Student: The target is a NUDIX hydrolase from Bacillales. Its sequence is: MFVWEGSAAVCVNDHRQLLMVLQGTPEEPKRWSVPSGGKKPGETLQECCVREVWEETGFVARIRREMWVKRMKSNDAQITVHYFETEIIGGHPRLHDPDGLIHEVAWISPEALEHLELSFPEDRDPLLSVLRSRRSP

The starting design is a 79-residue minibinder: MEMTPEEREAYEEFMYSLKGYNLTKDKLIDRMIFARVFPDEREEYEKAVEMLLKRLEKVTERFKQKEKEYKEKMKELRQ

Computed backbone of the complex, before any changes:
């Protein structure tokens, strides 16, 4: 039984846009997701979330709160992903990825999110709900 | 603050190579698990695993080379 536990960042700017990355190997279809990845030994889930934001986007994030948990399972594997509300406190996006895995870092509007091809289509509705619950002053 | 421009450049190249190594390894592990959890995409994820394994070899060599270069540069500048 493989057990996987990781973190995902839900980061929304003052314009109701969600931080997302376009990723994939050269042979995979390129798809969008929020910054996310698996927890390392000795790391908290919050530390994992901040590290994944930095690794995938170049931004430095701070955790605000835990939002929800996604669980997926099969006969021989289980994935648990903890979604955290985050805010960007520094850093800047990397414009080039010599490894060819992260192709774009962008702030995504709710309208765009409705149509983007996502790595995890089940995330669309919860993420849209977050964006639609925000009000621009 | 204490780093010269040369030291900073070498450190940044090393850190970017480490970032690439870590990212590649994380994505490999993700696809290995996803192949077991998402049966409709299993073949896609298994192909990605093959490619990421080959890429991991390349990024590991790059990381080790940049680490060596960084350590040698720091030795040169410690006089």
């Amino acid at each position: 039984m493989f057990v996987w536990e990781g973190s995902a960042a839900v980061c929304v700017n003052d314009h109701r846009q969600l931080l997302m990355v376009l990723q994939g190997t050269p042979e995979e279809p390129k798809r969008w997701s929020v910054p996310s990845g698996g927890k390392k030994p000795g790391e908290t889930l919050q530390e994992c979330c901040v590290r994944e934001v930095w690794e995938e986007t170049g931004f430095v994030a701070r955790i605000r709160r835990e939002m929800w948990v996604k669980r997926m399972k099969s006969n021989d594997a289980q994935i648990t992903v903890h979604y955290f509300e985050t805010e960007i406190i520094g850093g800047h996006p990397r414009l080039h990825d010599p490894d060819g895995l992260i192709h774009e870092v962008a702030w995504i509007s709710p309208e765009a999110l409705e149509h983007l091809e996502l790595s995890f289509p089940e995330d669309r509705d919860p993420l849209l709900s977050v964006l639609r619950s925000r009000r621009s002053p | 603050m204490e780093m010269t421009p040369e030291e900073r450049e070498a450190y940044e190249e090393f850190m970017y190579s480490l970032k690439g190594y870590n990212l590649t390894k994380d994505k490999l592990i993700d696809r290995m698990i996803f192949a077991r959890v998402f049966p409709d995409e299993r073949e896609e994820y298994e192909k990605a695993v093959e490619m990421l394994l080959k890429r991991l070899e390349k990024v590991t060599e790059r990381f080790k080379q940049k680490e060596k270069e960084y350590k040698e540069k720091m030795k040169e500048l410690r006089q």

Where does it sit?

Tutor: Its two helices cover a site that includes the target's largely acidic helix around E55, hydrophobic strand residues F2, W4 and I79, and loops around E28 and L101. Nothing here is measured: the structures and all effects on binding are computed.

Student: With that design as the baseline, what about the binder replacements Y16F and R31N? Y16 rests on target R94, and R31 pairs with target E28.

Tutor: This mutant is predicted to bind worse, with no reliable placement on the target. Losing the salt bridge may matter, but so may losing the hydroxyl.

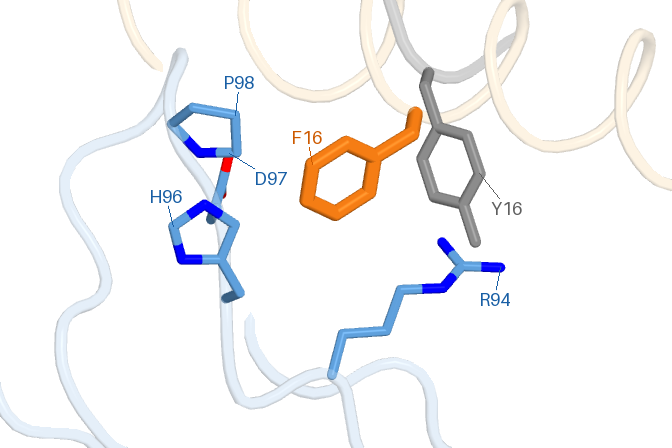
Y16F near target R94 and H96, with the old side chain gray, the new one orange and target residues blue. Here and below, any dashes link polar atoms that lie close in one sampled model; the text counts only contacts that most of the models share.

Student: And R36V with E44A? R36 touches target F2, S74 and D76; E44 meets the target's P29 and R31, near its E28.

Tutor: The pair is expected to hurt. The pose is uncertain, though both short side chains give up reach and charge, a plausible cost.

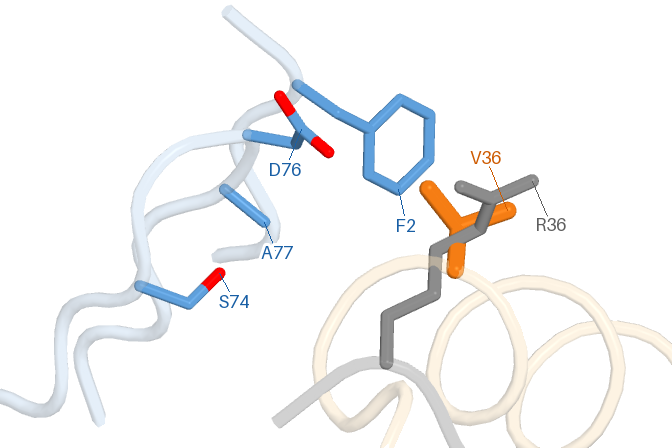
R36V beside target F2, S74 and D76.

Student: Y45 grazes target E28, and A48 sits against it. What do Y45H and A48N do?

Tutor: Predicted binding is worse. No dependable pose emerges; perhaps asparagine crowds a spot where alanine fits.

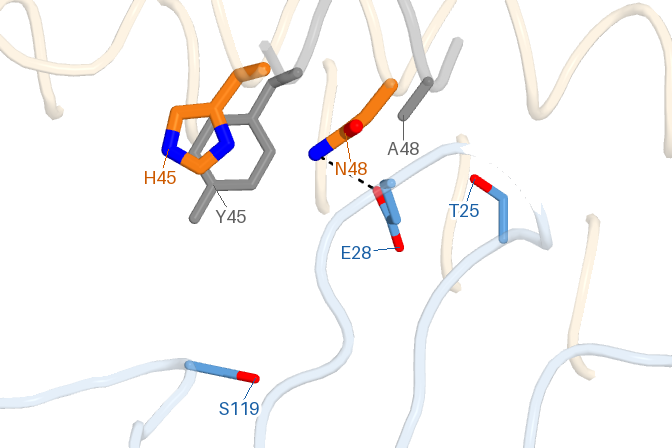
A48N and Y45H near target T25 and E28.

Student: How about Y11F and L23I? Y11 has no stable partner, while L23 lies against target L101 and I102.

Tutor: They are expected to hurt, and the new contacts are unclear. Isoleucine branches nearer the backbone and may fit that hydrophobic patch poorly.

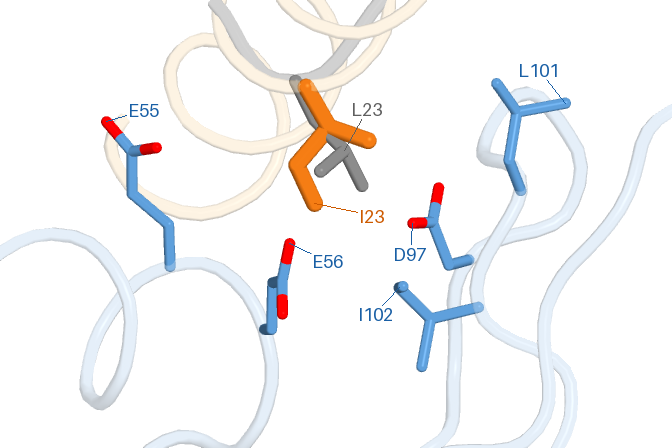
L23I beside target L101 and I102.

Student: K27 hydrogen-bonds to target Q23 and pairs with E56; R62 pairs with target D99. What of K27Q with R62H?

Tutor: This mutant is predicted to bind worse and cannot be placed reliably. Removing both positive charges may weaken attraction to this acidic surface.

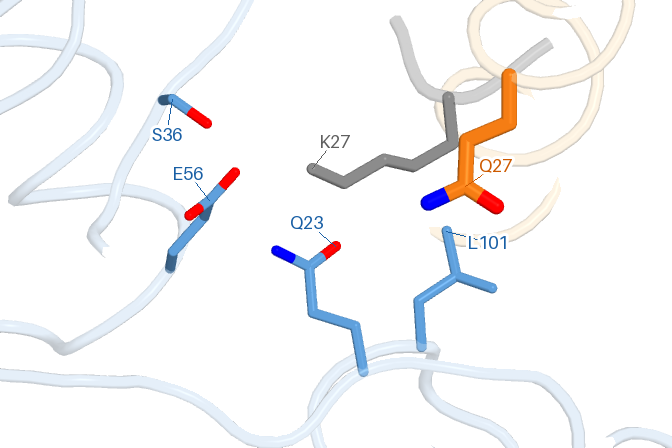
K27Q near target Q23 and E56.

Student: What about R31L and Y45W, where arginine pairs with target E28 and tyrosine brushes it?

Tutor: They are expected to hurt badly, leaving no trustworthy pose. Both mutants lacking binder R31 suffer, suggesting its salt bridge matters, although tryptophan's bulk could contribute here.

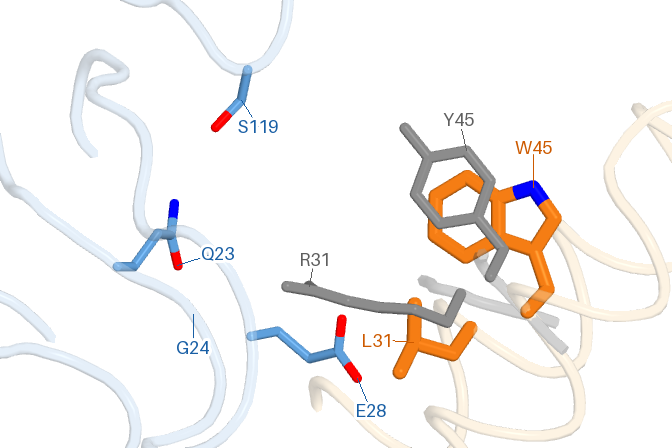
R31L and Y45W near target Q23 and E28.

Student: And R55L with R62Y? R55 touches target P26 and bonds to the backbone of D99, the partner of binder R62.

Tutor: Predicted binding is about the same, so the baseline stays. L55 loses steady contact, Y62 meets target P98, and binder Y16 bonds to target H96's backbone, possibly compensating.

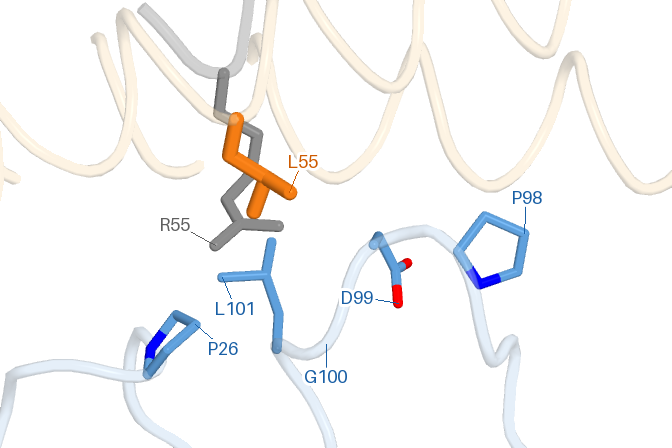
R55L near target P26 and D99.

Student: What about K19D and R36Q? K19 lies along target W54 and E55, while R36 reaches target F2, S74 and D76.

Tutor: Worse binding is predicted, with no clear pose. Aspartate would put a negative charge beside target E55, so repulsion is one possible cause.

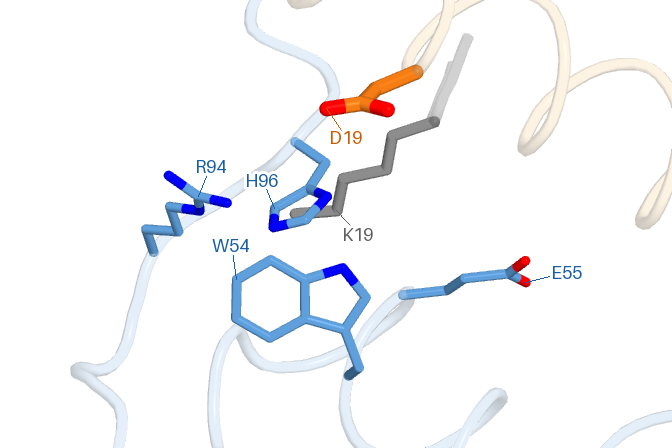
K19D beside target W54 and E55.

Student: I33 touches target F2, W4 and I79, and R62 pairs with target D99. How do I33V and R62K fare?

Tutor: Little change is expected, and neither is kept. V33 holds target W4 and I79 but loses F2, while K62 has no steady partner. The bridge from position 62 seems dispensable.

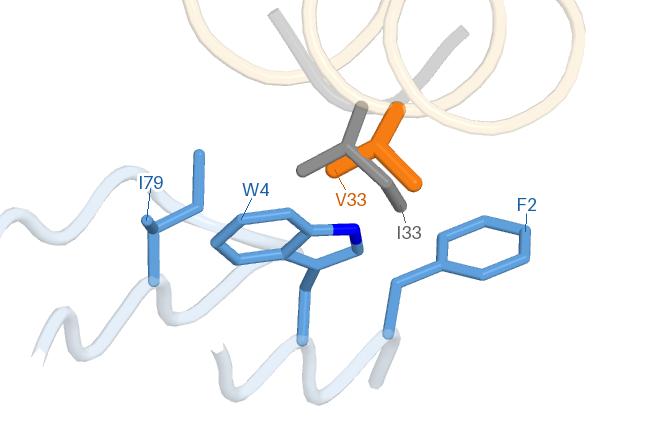
I33V beside target F2, W4 and I79.

Student: And L23M with D26E? L23 touches target L101 and I102; D26 pairs with target K40 and R51, close to acidic E52 and E55.

Tutor: The prediction hardly moves, so the baseline stands. M23 makes only glancing contact, and binder Y16 leaves target R94. E26 keeps target K40, loses R51 and remains near the acids, so any repulsion probably persists.

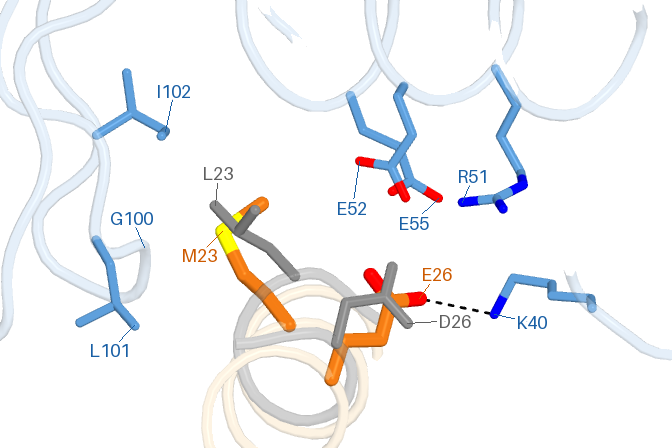
D26E and L23M near target K40, R51, E55 and L101.

Student: What of E44M and M51F? E44 touches the target's P29 and R31 near its E28, and M51 rests on target E27.

Tutor: Together they are expected to help, and this becomes the baseline. M44 lies against target E28 and P29, and F51 against T25 and P26. Binder K47 and A48 gain contacts on that loop, and binder E41 pairs with the target's R31. Trading repulsion for packing may explain it; the earlier alanine at 44 offers less surface.

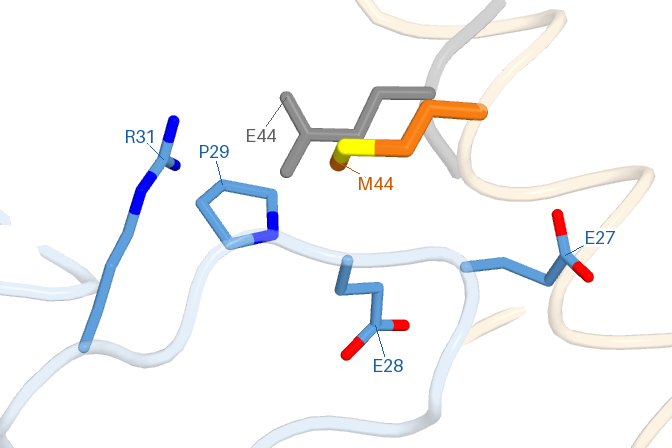
E44M beside target E28, P29 and R31.

Student: K19 lies on target W54 and E55, and I29 skims target W4. What do K19R and I29E do?

Tutor: The mutant is predicted to bind better, and both carry forward. R19 keeps that packing, bonds to target E55's backbone and pairs with D97; binder Y16 bonds to target H96's backbone. E29 has no steady contact, so arginine's reach is the likelier explanation, though it isn't isolated.

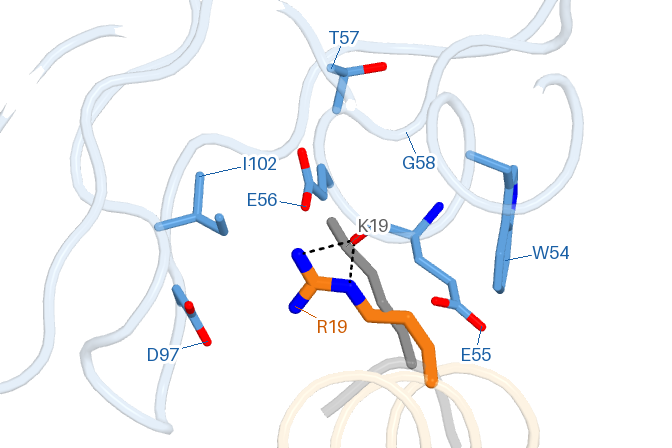
K19R near target W54, E55 and D97.

Student: And R19H with K27I, given those R19 contacts and K27's links to target Q23 and E56?

Tutor: Predicted binding stays level, and the baseline remains. H19 keeps target W54 and E55 and swaps D97 for H96; I27 meets target L101. New packing may offset the lost salt bridges, so neither charge looks essential.

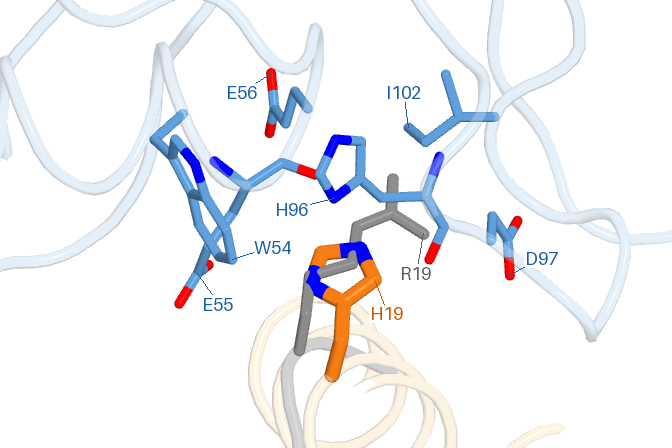
R19H near target W54, E55 and H96.

Student: How about D30Y and V37F? D30 hydrogen-bonds to target W4, and V37 touches target M72, A77 and I79.

Tutor: They are expected to make little difference and aren't kept. Y30 meets target F120, and F37 adds target K73 and S74, while binder Y16 loses its loop contacts. Gains and losses may cancel.

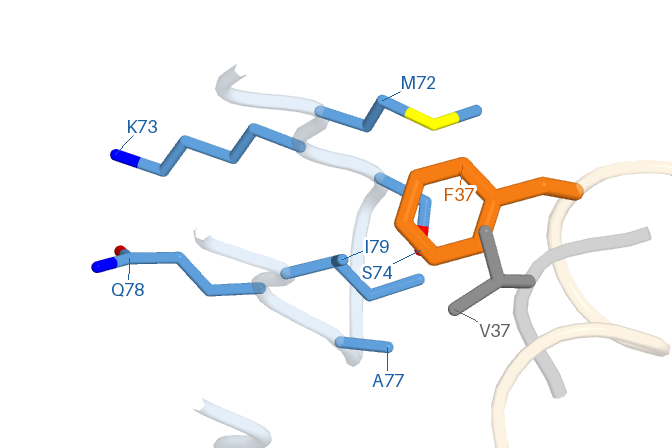
V37F among target M72, K73, S74 and I79.

Student: What about L23F and R62Y, where leucine touches target L101 and arginine pairs with D99?

Tutor: That combination is expected to hurt. F23 spreads across target E55, E56, H96, L101 and I102, and Y62 has no steady partner. Binder R19 loses target D97, and binder K27 loses Q23. Since R62Y is tolerated in an earlier mutant, the ring at 23 probably disturbs its neighbours.

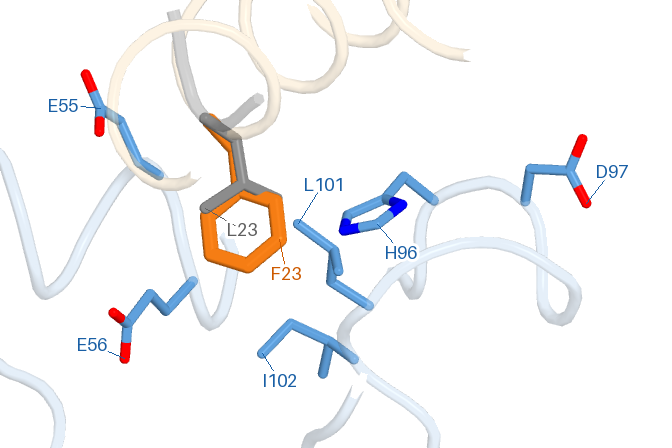
L23F among target E55, H96, L101 and I102.

Student: R36 touches target F2, S74, D76 and A77, and E41 pairs with the target's R31. What of R36F and E41K?

Tutor: Similar binding is predicted, so the baseline holds. Both salt bridges go, but F36 keeps target F2 and makes a backbone bond to N75. A ring may preserve packing that valine and glutamine cannot.

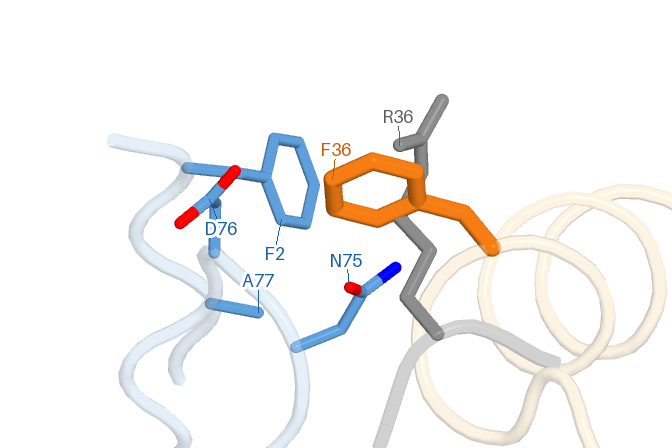
R36F beside target F2, N75 and D76.

Student: And N22G with F34D? N22 grazes target E55, while F34 rests on target I79 and F120.

Tutor: No real change is expected, and neither carries forward. G22 still skims target E55, and D34 has no steady contact. The contacts don't explain why losing the ring costs so little.

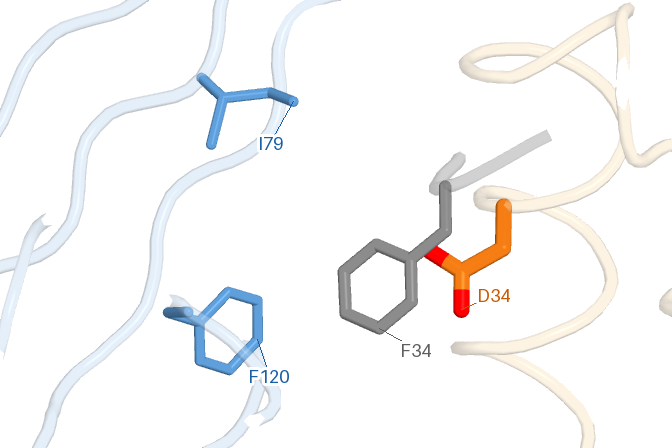
F34D near target I79 and F120.

Student: What about N22T and D26S? N22 brushes target E55, and D26 pairs with target K40 and R51 beside E52 and E55.

Tutor: This mutant is predicted to bind better and becomes the baseline. T22 settles against target E55, and S26 hydrogen-bonds to target K40, R51 and E55. Binder E13 pairs with target R94, while binder R19 loses D97 but bonds to W54's backbone. Neutral serine probably suits this mixed-charge patch better than either acid, though threonine may share the credit.

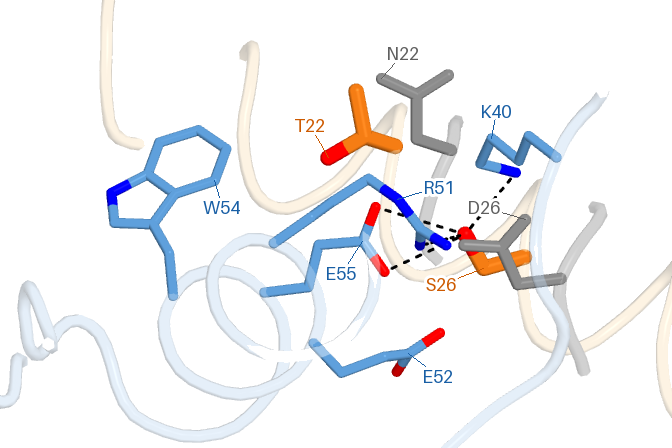
D26S and N22T near target K40, R51 and E55.

Student: Which design is best overall?

Tutor: That one, which is predicted to bind far better than the start. It carries K19R, N22T, D26S, I29E, E44M and M51F: MEMTPEEREAYEEFMYSLRGYTLTKSKLEDRMIFARVFPDEREMYEKAVEFLLKRLEKVTERFKQKEKEYKEKMKELRQ

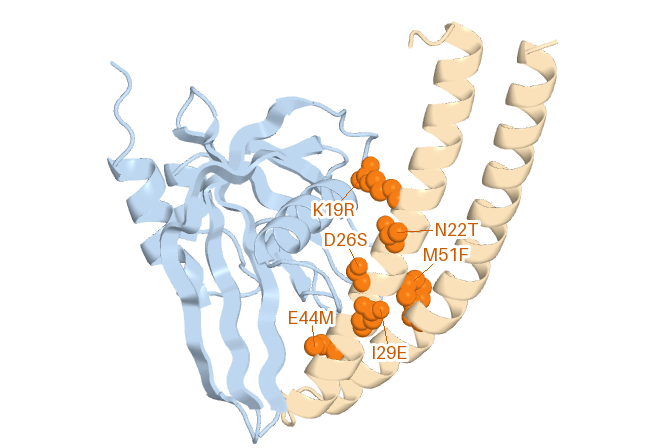
The final complex, with the target pale blue, the binder pale orange and side chains that differ from the start as orange spheres.

Student: So what does this target want from a binder?

Tutor: The replacements come in pairs, so individual preferences are inferences. Along the target's W54 and E55 helix, the predictions favor arginine at binder position 19, threonine at 22 and a small, neutral hydrogen-bonding residue at 26. They favor leucine at 23 against target L101 and I102. At the target loop from T25 to P29, they favor arginine at 31, sizeable nonpolar side chains at 44 and 51, and alanine at 48. Binder positions 33, 36 and 37 cover the hydrophobic strands with some freedom, while 34 and 62 seem tolerant.

The predictions argue against an acid at 19, isoleucine or phenylalanine at 23, valine or glutamine at 36, and losing the arginine at 31. They also favor checking a salt bridge's surroundings: a binder acid beside the target's own acids may cost more than it gains.